A tryptophan on a target loop, just ahead of a largely hydrophobic strand, was the landmark of this site on a bacterial DOD-type homing endonuclease domain-containing protein. The structures and binding effects described here were predicted by computation, and none is an experimental finding.

Target sequence: MAESADAHDSKSCEKSWEFKSPPGHHKKKRFTEWVVFLYMKPMSKDKNLQAYVIGLAIGDGNLSKFPRTTRLRITCDDKYPNLMHKICEALQKLFPTNKISLSHQPKHCTDVICYSNSWEDILGWSSTKGSKTKQCIRVPQWIKNDTEYTKQCLKGLFETDGSVYMDRTYLMANFTTALEGLAIDTMEMATLLGYKPNIQKNTRDDRTKYTVRISKRTQEFVDLIDLHKN

Starting minibinder, 76 residues: DTEAYYENLELFFSSLAKAQTRSEKLDVLAYFIRRFKRLAKTSSSPEEYNEITDIIIEMYEQVRSGEYELVVERPQ

Computed backbone of the complex, before any changes:
């Protein structure tokens, strides 16, 4: 017999259902009595938030498959505690009822952890088919088609794999990746916003990395994407 | 007929628990909507089948909306 249980205002679950095995005769039932709960966990549809989280995950994220869920870890340098707090807040807003955990690591890093069955659908890459590099991951096209999503994704990319620094008197903003496609995406996105980035290819010890650099109107760019790495 | 209902419920729960992604969950929900509708049409007592069908349709629409993740829990 199926029963519906109303969601209460102290929980963020909107709807739940409880199913119980019938009270039965031993002879007719060769299975253990059971109870099953089904419930809905809310997830945000905010596309700006998703674009930011995608940028963060592309930069410092790692997906791992578990028997009934998928884990996202975003590795944060401990010297940027405000950024770590922002990442926790973004993940908690994306999944209001999911647990956001911190795991301190030996090399002055902290992993921000969130489990969800939706990660592969949101991020567009697999938890089981190798590294982001092996999968040749890209920025999703829907982000690149929109100015506001582009700003949010660039914020995530630069806050994780980027740097802002002074070269003598000139402010520079760099994004570095081993993935040529991702570097091209980042170039296209900055160009969409009206900037003229350049790209530098460096090969050392048979490893290639690509640096996308903004060196003109850089403070304006940093302000536009709301880049805060602190 | 009662045995068939609970056998199909057990199959539904185990299938749903194995579904990892939103797309997989939608496939399971759609499959069991059709299955319980068929069972209702051939049953002399369709009320339970119609009830569970309506519940699964509600689940389907909420998962399809993208606003919710459906979770299956078996306490023991």
């Amino acid at each position: 017999m199926a029963e519906s249980a109303d969601a209460h205002d102290s929980k963020s679950c909107e709807k739940s259902w409880e199913f119980k095995s019938p009270p039965g005769h031993h002879k007719k039932k060769r299975f253990t009595e059971w109870v099953v709960f089904l419930y809905m966990k809310p997830m945000s549809k905010d596309k700006n938030l998703q674009a930011y989280v995608i940028g963060l995950a592309i930069g410092d994220g790692n997906l791992s498959k578990f028997p009934r869920t998928t884990r996202l870890r975003i590795t944060c340098d401990d010297k940027y505690p405000n950024l770590m707090h922002k990442i926790c807040e973004a993940l908690q807003k994306l999944f209001p009822t999911n647990k956001i955990s911190l795991s301190h690591q030996p090399k002055h890093c902290t992993d921000v952890i969130c489990y969800s069955n939706s990660w592969e659908d949101i991020l567009g890459w697999s938890s089981t088919k190798g590294s982001k590099t092996k999968q040749c991951i890209r920025v999703p096209q829907w982000i690149k088609n929109d100015t506001e999503y582009t700003k949010q994704c660039l914020k995530g990319l630069f806050e994780t794999d980027g740097s802002v620094y002074m070269d003598r008197t000139y402010l520079m903003a760099n994004f570095t990746t081993a993935l040529e496609g991702l570097a091209i995406d980042t170039m296209e996105m900055a160009t969409l916003l009206g900037y003229k980035p350049n790209i530098q290819k460096n090969t050392r010890d048979d490893r290639t990395k690509y640096t996308v650099r903004i060196s003109k109107r850089t403070q304006e760019f940093v302000d536009l994407i709301d880049l805060h790495k602190n | 007929d009662t045995e068939a209902y609970y056998e199909n419920l057990e199959l539904f729960f185990s299938s749903l628990a194995k579904a990892q992604t939103r797309s997989e969950k939608l496939d399971v929900l759609a499959y069991f909507i059709r299955r319980f509708k068929r069972l209702a049409k051939t049953s002399s007592s369709p009320e339970e089948y119609n009830e569970i069908t309506d519940i699964i349709i509600e689940m389907y629409e909420q998962v399809r909306s993208g606003e919710y993740e459906l979770v299956v829990e078996r306490p023991q």

The binder's first helix lay against that tryptophan, target Trp34. Its third helix covered target Trp17, Phe19 and Met40, and its strand paired with the target backbone at Phe37, Tyr39 and Lys41.

## Mutant 1

Tyr68Phe removed the hydroxyl from a binder strand residue that touched target Glu14, Met40, Lys41 and Pro42. The predicted effect on affinity was beneficial, and this became the running best. The ring kept all but Glu14, and binder Lys25 reached target Asn117. A plain ring probably suited the nonpolar methionine and proline.

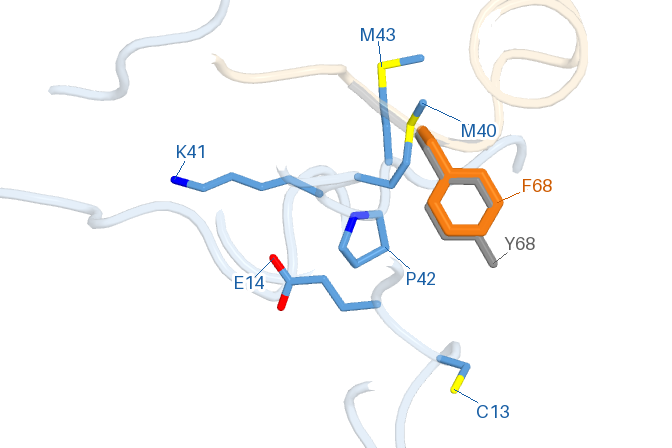
Tyr68Phe, with the old side chain gray, the new one orange, and target residues including Met40, Lys41 and Pro42 blue. Each close-up shows one of several predicted models, with close polar atoms joined by dashes; the text goes by what most predictions agree on, which may be fewer bonds.

## Mutant 2

Gln20Lys changed a binder loop residue resting on target Lys65. In summary, it was a predicted setback. The new lysine found no lasting partner and the binder shifted, possibly through repulsion between the two positive charges.

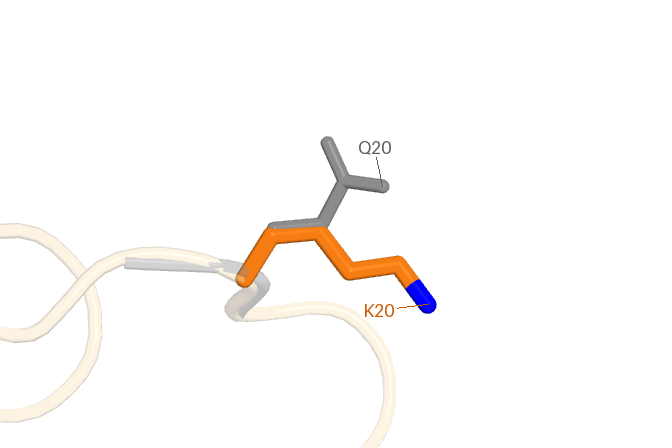
Gln20Lys, overlaid in the new pose, with no target residue close enough to draw.

## Mutant 3

Ser14Asp added charge at a first-helix position with no stable target contact. Were the binder to take it on, the expected result would be weaker binding. Aspartate made no contact either, and binder Glu69 lost a hydrogen bond to target Ser118. Local contacts did not explain this.

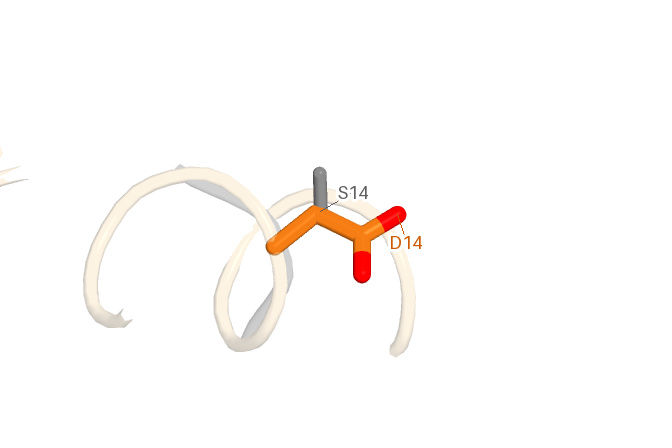
Ser14Asp, overlaid in the new pose, with no target residue nearby.

## Mutant 4

Ser65Tyr enlarged a third-helix residue whose backbone hydrogen-bonded to target Lys45. The modelled effect on affinity was detrimental. The binder docked differently, with tyrosine only grazing target Arg68 and Thr69, perhaps because the ring did not fit the original arrangement.

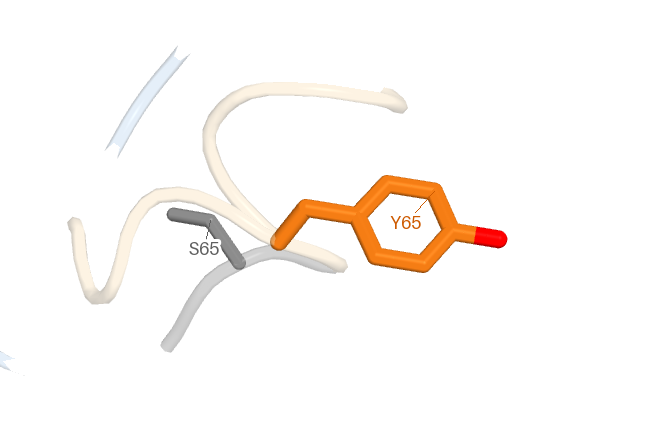
Ser65Tyr, overlaid in the new pose, with no target residue in range.

## Mutant 5

Glu10Asp/Lys18Ala shortened two first-helix residues. The glutamate had leaned on and hydrogen-bonded to target Trp34, while the lysine had brushed target Pro67. Overall, the pair was a predicted improvement and was carried forward. Aspartate kept the packing without the hydrogen bond, and alanine stayed marginal. Binder Tyr6, Leu9 and Gln20 gained contacts with target Ser21, Trp34 and Thr69, respectively, suggesting closer seating, though neither edit could be credited alone.

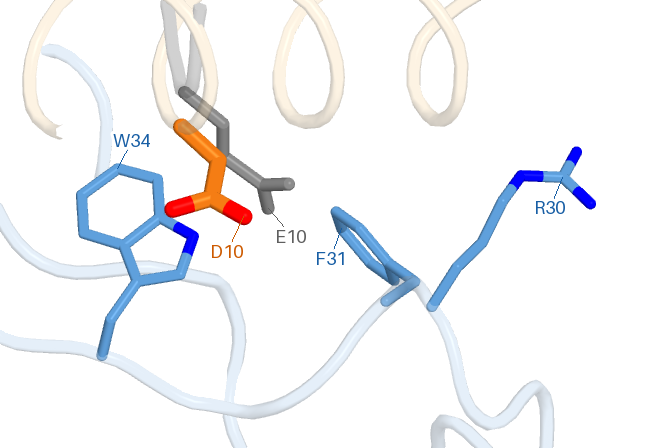
Glu10Asp beside target Arg30, Phe31 and Trp34.

## Mutant 6

Met59Ile/Val71Met altered a third-helix residue touching target Trp17, Leu38 and Met40, and a strand residue touching target Tyr39 and Lys41. Had the binder adopted both, predicted binding would have been about the same, so the running best stood. Isoleucine kept only Trp17, while the new methionine preserved valine's contacts. Why the lost packing cost so little was unclear.

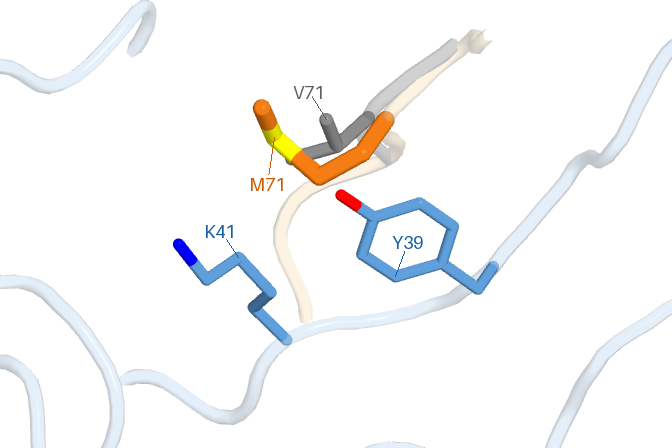
Val71Met beside target Tyr39 and Lys41.

## Mutant 7

Arg22Asn/Glu51Lys replaced a second-helix arginine, salt-bridged to target Asp121 and backbone-bonded to target Asn117, and a third-helix glutamate without a target partner. The computed effect on affinity was detrimental. The binder shifted, asparagine met target Thr97, and lysine remained unengaged. Losing the salt bridge was a plausible cause, although the charge reversal could have contributed.

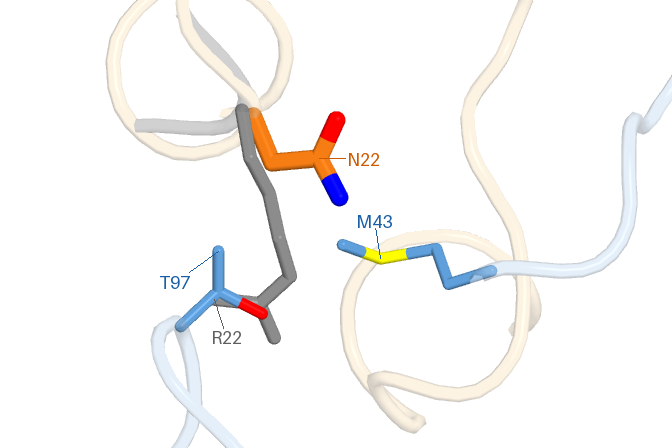
Arg22Asn, overlaid in the new pose, with target Met43 and Thr97.

## Mutant 8

Phe13Leu/Phe68Tyr/Pro75Leu changed three binder contacts. First-helix Phe13 had covered target Phe19, Trp34, Val36 and Leu38, the strand's Phe68 target Met40 to Pro42, and the tail's Pro75 target Phe37. Together they amounted to a predicted setback. In a shifted pose, binder Leu13 lost target Val36 and Leu38, the tyrosine slid toward target Leu38, and the tail moved to target Glu33 through Val35. Poorer coverage by the smaller residue at 13 may have mattered.

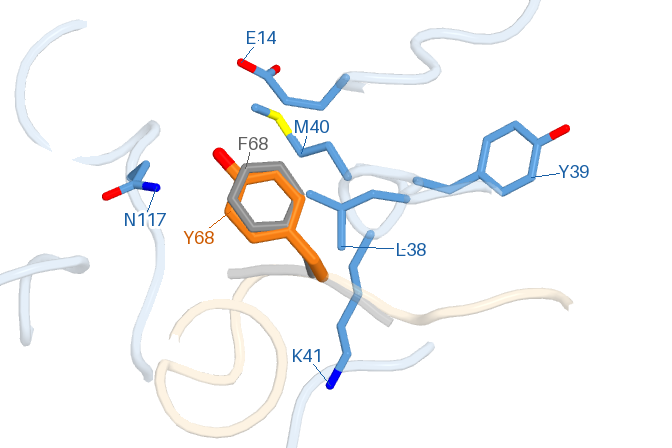
Phe68Tyr, overlaid in the new pose, with target residues including Glu14, Leu38, Tyr39 and Met40.

## Mutant 9

Glu3Val/Ala18Gly/Gln20Ser edited the first helix and following loop. The glutamate had no steady partner, the alanine grazed target Pro67, and the glutamine touched target Lys65 and Thr69 and hydrogen-bonded to Thr70 and Ser127. With these edits the binder was expected to bind better, and all three joined the running best.

Valine packed against target Lys29 and Phe31, while glycine remained peripheral. Serine nestled against target Lys65, Arg68 and Thr69 with a backbone hydrogen bond to Thr70, and binder Glu24 gained a salt bridge to target Lys65. Both the added hydrophobic contact and a more compact loop could have helped.

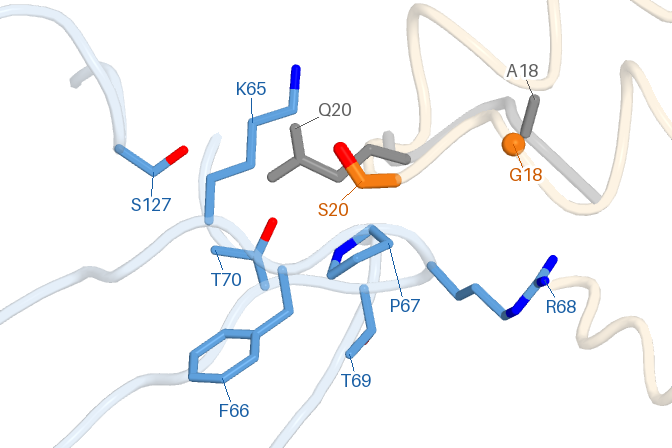
Gln20Ser and Ala18Gly beside target Lys65 through Thr70 and Ser127.

## Mutant 10

Arg22Asn/Val63Leu replaced the arginine paired with target Asp121 and a third-helix valine resting on target Met40. The predicted effect on affinity was strongly detrimental. Asparagine held no contact, and leucine scarcely reached Met40. Both mutants lacking the arginine had fared worse, implicating its salt bridge without isolating it.

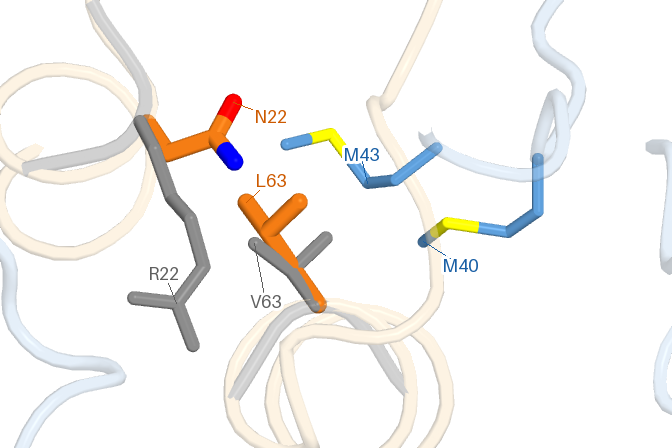
Arg22Asn/Val63Leu, overlaid in the new pose, with target Met40 and Met43.

## Mutant 11

Asp10Asn/Glu69Arg/Leu70Lys changed the binder aspartate beside target Trp34 and two strand residues. The glutamate had hydrogen-bonded to target Asn98, Ser116, Asn117 and Ser118, and the leucine had covered target Leu38 and Met40. In sum, this was a large predicted setback. The binder could not be placed reliably, so its new contacts were unknown. Positive side chains probably suited neither the hydrogen-bond donors nor the hydrophobic patch.

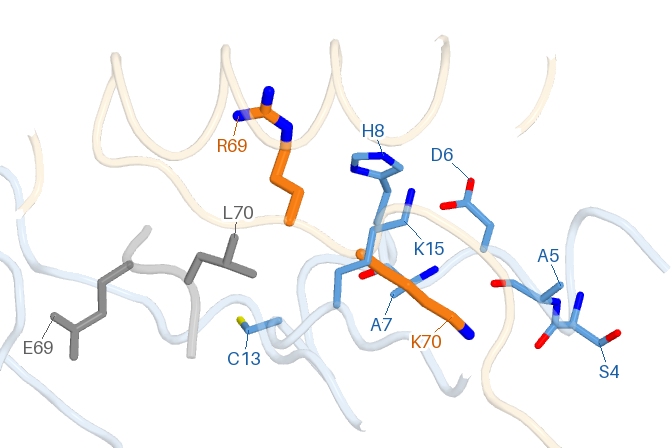
Glu69Arg and Leu70Lys, laid onto the earlier pose, with target Ser4 through His8, Cys13 and Lys15.

## Mutant 12

Glu24Gln neutralized the second-helix residue salt-bridged to target Lys65. Were the binder to accept it, the modelled result would be much weaker binding. Glutamine held no target contact, and binder Ser20 lost its hold on target Lys65 and Thr70. Because this lone edit nearly preserved size, it suggested that the charge itself secured the region.

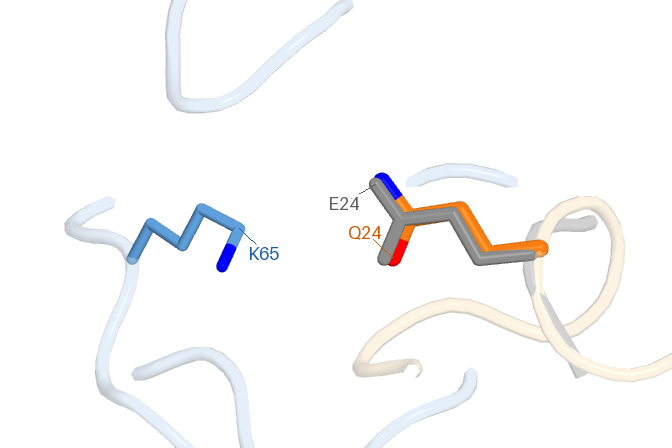
Glu24Gln beside target Lys65.

## Mutant 13

Ser20Gln/Glu67Asp changed two binder loop residues: the serine beside target Lys65 and Arg68 through Thr70, and a glutamate touching target Lys45 and backbone-bonded to target Met43. The expected effect on affinity was severely detrimental. Glutamine disengaged, while aspartate kept Met43 but traded Lys45 for a hydrogen bond to target Ser116. The pose shifted, and binder Arg22 lost its bond to target Asn117. Glutamine had fitted earlier designs, so the changed surroundings or the aspartate may have been responsible.

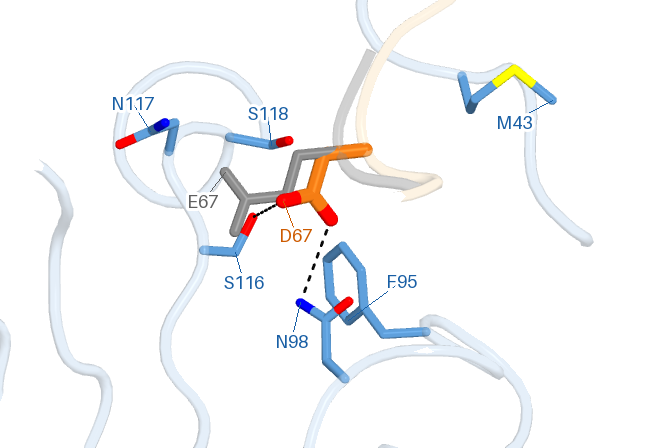
Glu67Asp, overlaid in the new pose, with target residues including Met43, Ser116 and Asn117.

## Mutant 14

Thr21Val/Glu58Ala/Met59Phe altered a loop threonine on target Glu120, a third-helix glutamate salt-bridged to target Lys15, and the methionine on target Trp17, Leu38 and Met40. The computed verdict was a major setback. Valine kept its contact, alanine had none, and phenylalanine met target Trp17 and Val36 in a shifted pose. The missing salt bridge or the rigid ring could have explained it.

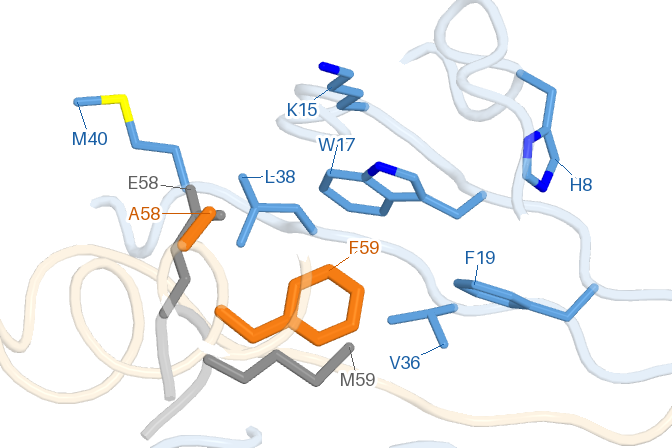
Met59Phe and Glu58Ala with target residues including Lys15, Trp17, Val36 and Met40.

## Mutant 15

Phe68Asn/Pro75Val replaced the binder ring lying across target Met40, Lys41 and Pro42, and the proline on target Phe37. Taking on both would have cost the binder much of its predicted binding. Asparagine retained only Met40, whereas valine kept Phe37 and added a backbone bond to target Val35. The missing ring seemed the likelier cause.

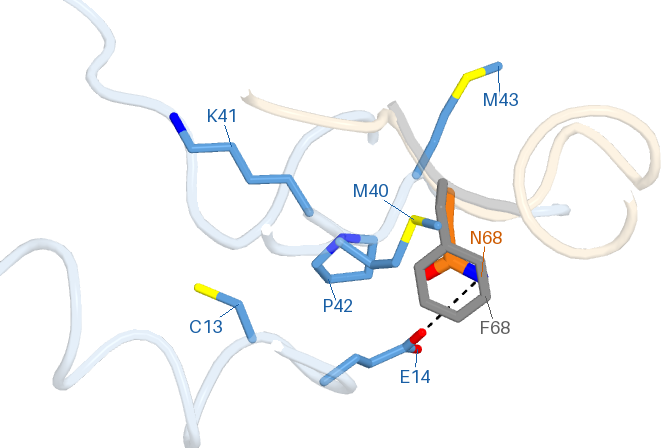
Phe68Asn with target residues including Met40, Lys41 and Pro42.

## Mutant 16

Ser20Lys/Glu67Asp again changed the binder serine beside target Lys65 and the glutamate on target Lys45. The modelled effect on affinity was sharply detrimental. Lysine found no partner, aspartate kept only its backbone bond to target Met43, and the binder shifted. As in mutant 2, a long positive side chain probably sat poorly by this basic patch, though Glu67Asp was never tested alone.

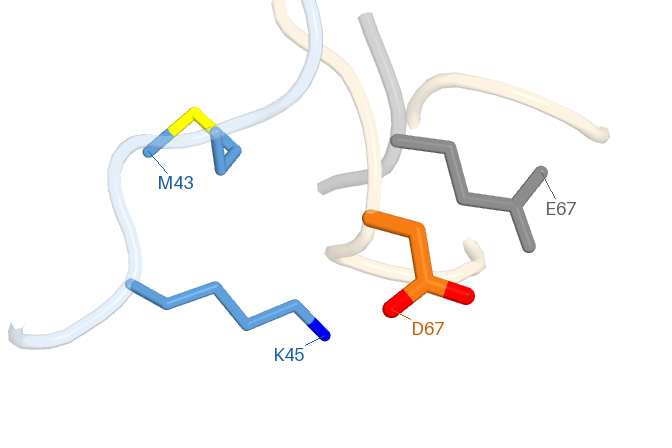
Glu67Asp beside target Met43 and Lys45.

## Mutant 17

Phe68Leu/Glu73Leu changed the binder ring on target Met40 through Pro42 and a strand glutamate that touched target Tyr39 and paired with the backbone of target Phe37. In summary, it was a large predicted setback. No dependable pose emerged, so contacts could not explain the result, though it was consistent with a preference for phenylalanine at binder position 68.

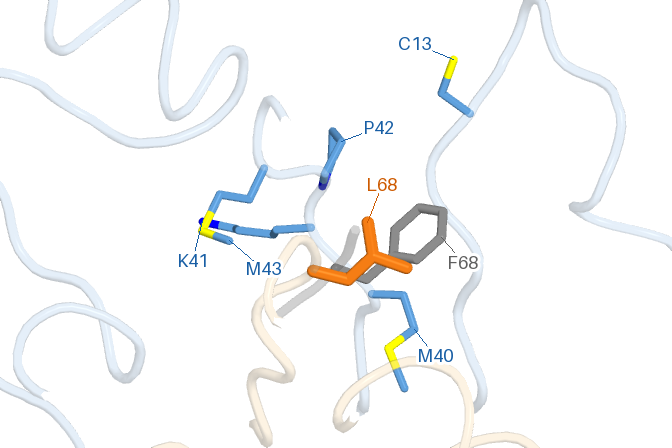
Phe68Leu, laid onto the earlier pose, with target Cys13 and Met40 through Met43.

## The resulting design

Mutant 9 was the best overall, carrying Glu3Val/Glu10Asp/Lys18Gly/Gln20Ser/Tyr68Phe relative to the start. It was predicted to bind far better than the starting design, with a confidently modelled interface.

Final sequence: DTVAYYENLDLFFSSLAGASTRSEKLDVLAYFIRRFKRLAKTSSSPEEYNEITDIIIEMYEQVRSGEFELVVERPQ

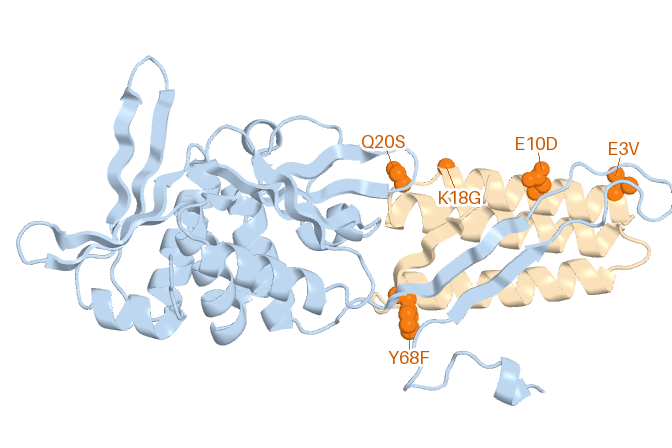
The final complex, with the target pale blue, the binder pale orange, and side chains that differ from the start as orange spheres.

The predictions favored a binder strand paired with target Phe37 through Lys41 and flanked by hydrophobic side chains. Phenylalanine was preferred at binder position 68, with Leu70, Phe13 and Met59 covering the face around target Leu38, although isoleucine at 59 was tolerated in a double mutant. Binder Val3 extended the packing to target Phe31, while binder Tyr6, Leu9 and Asp10 gathered around target Trp34.

Around this core, the predictions favored complementary charges, most clearly binder Glu24 against target Lys65. Combined edits also supported binder Arg22 against target Asp121, binder Glu58 against target Lys15, binder Glu69 among the target's hydrogen-bond donors, and a small serine at binder position 20. On the binder, they argued against lysine at 20, aspartate at 14, tyrosine at 65 and, less directly, aspartate at 67, positive charges at 69 and 70, and loss of the rings at 13 and 68.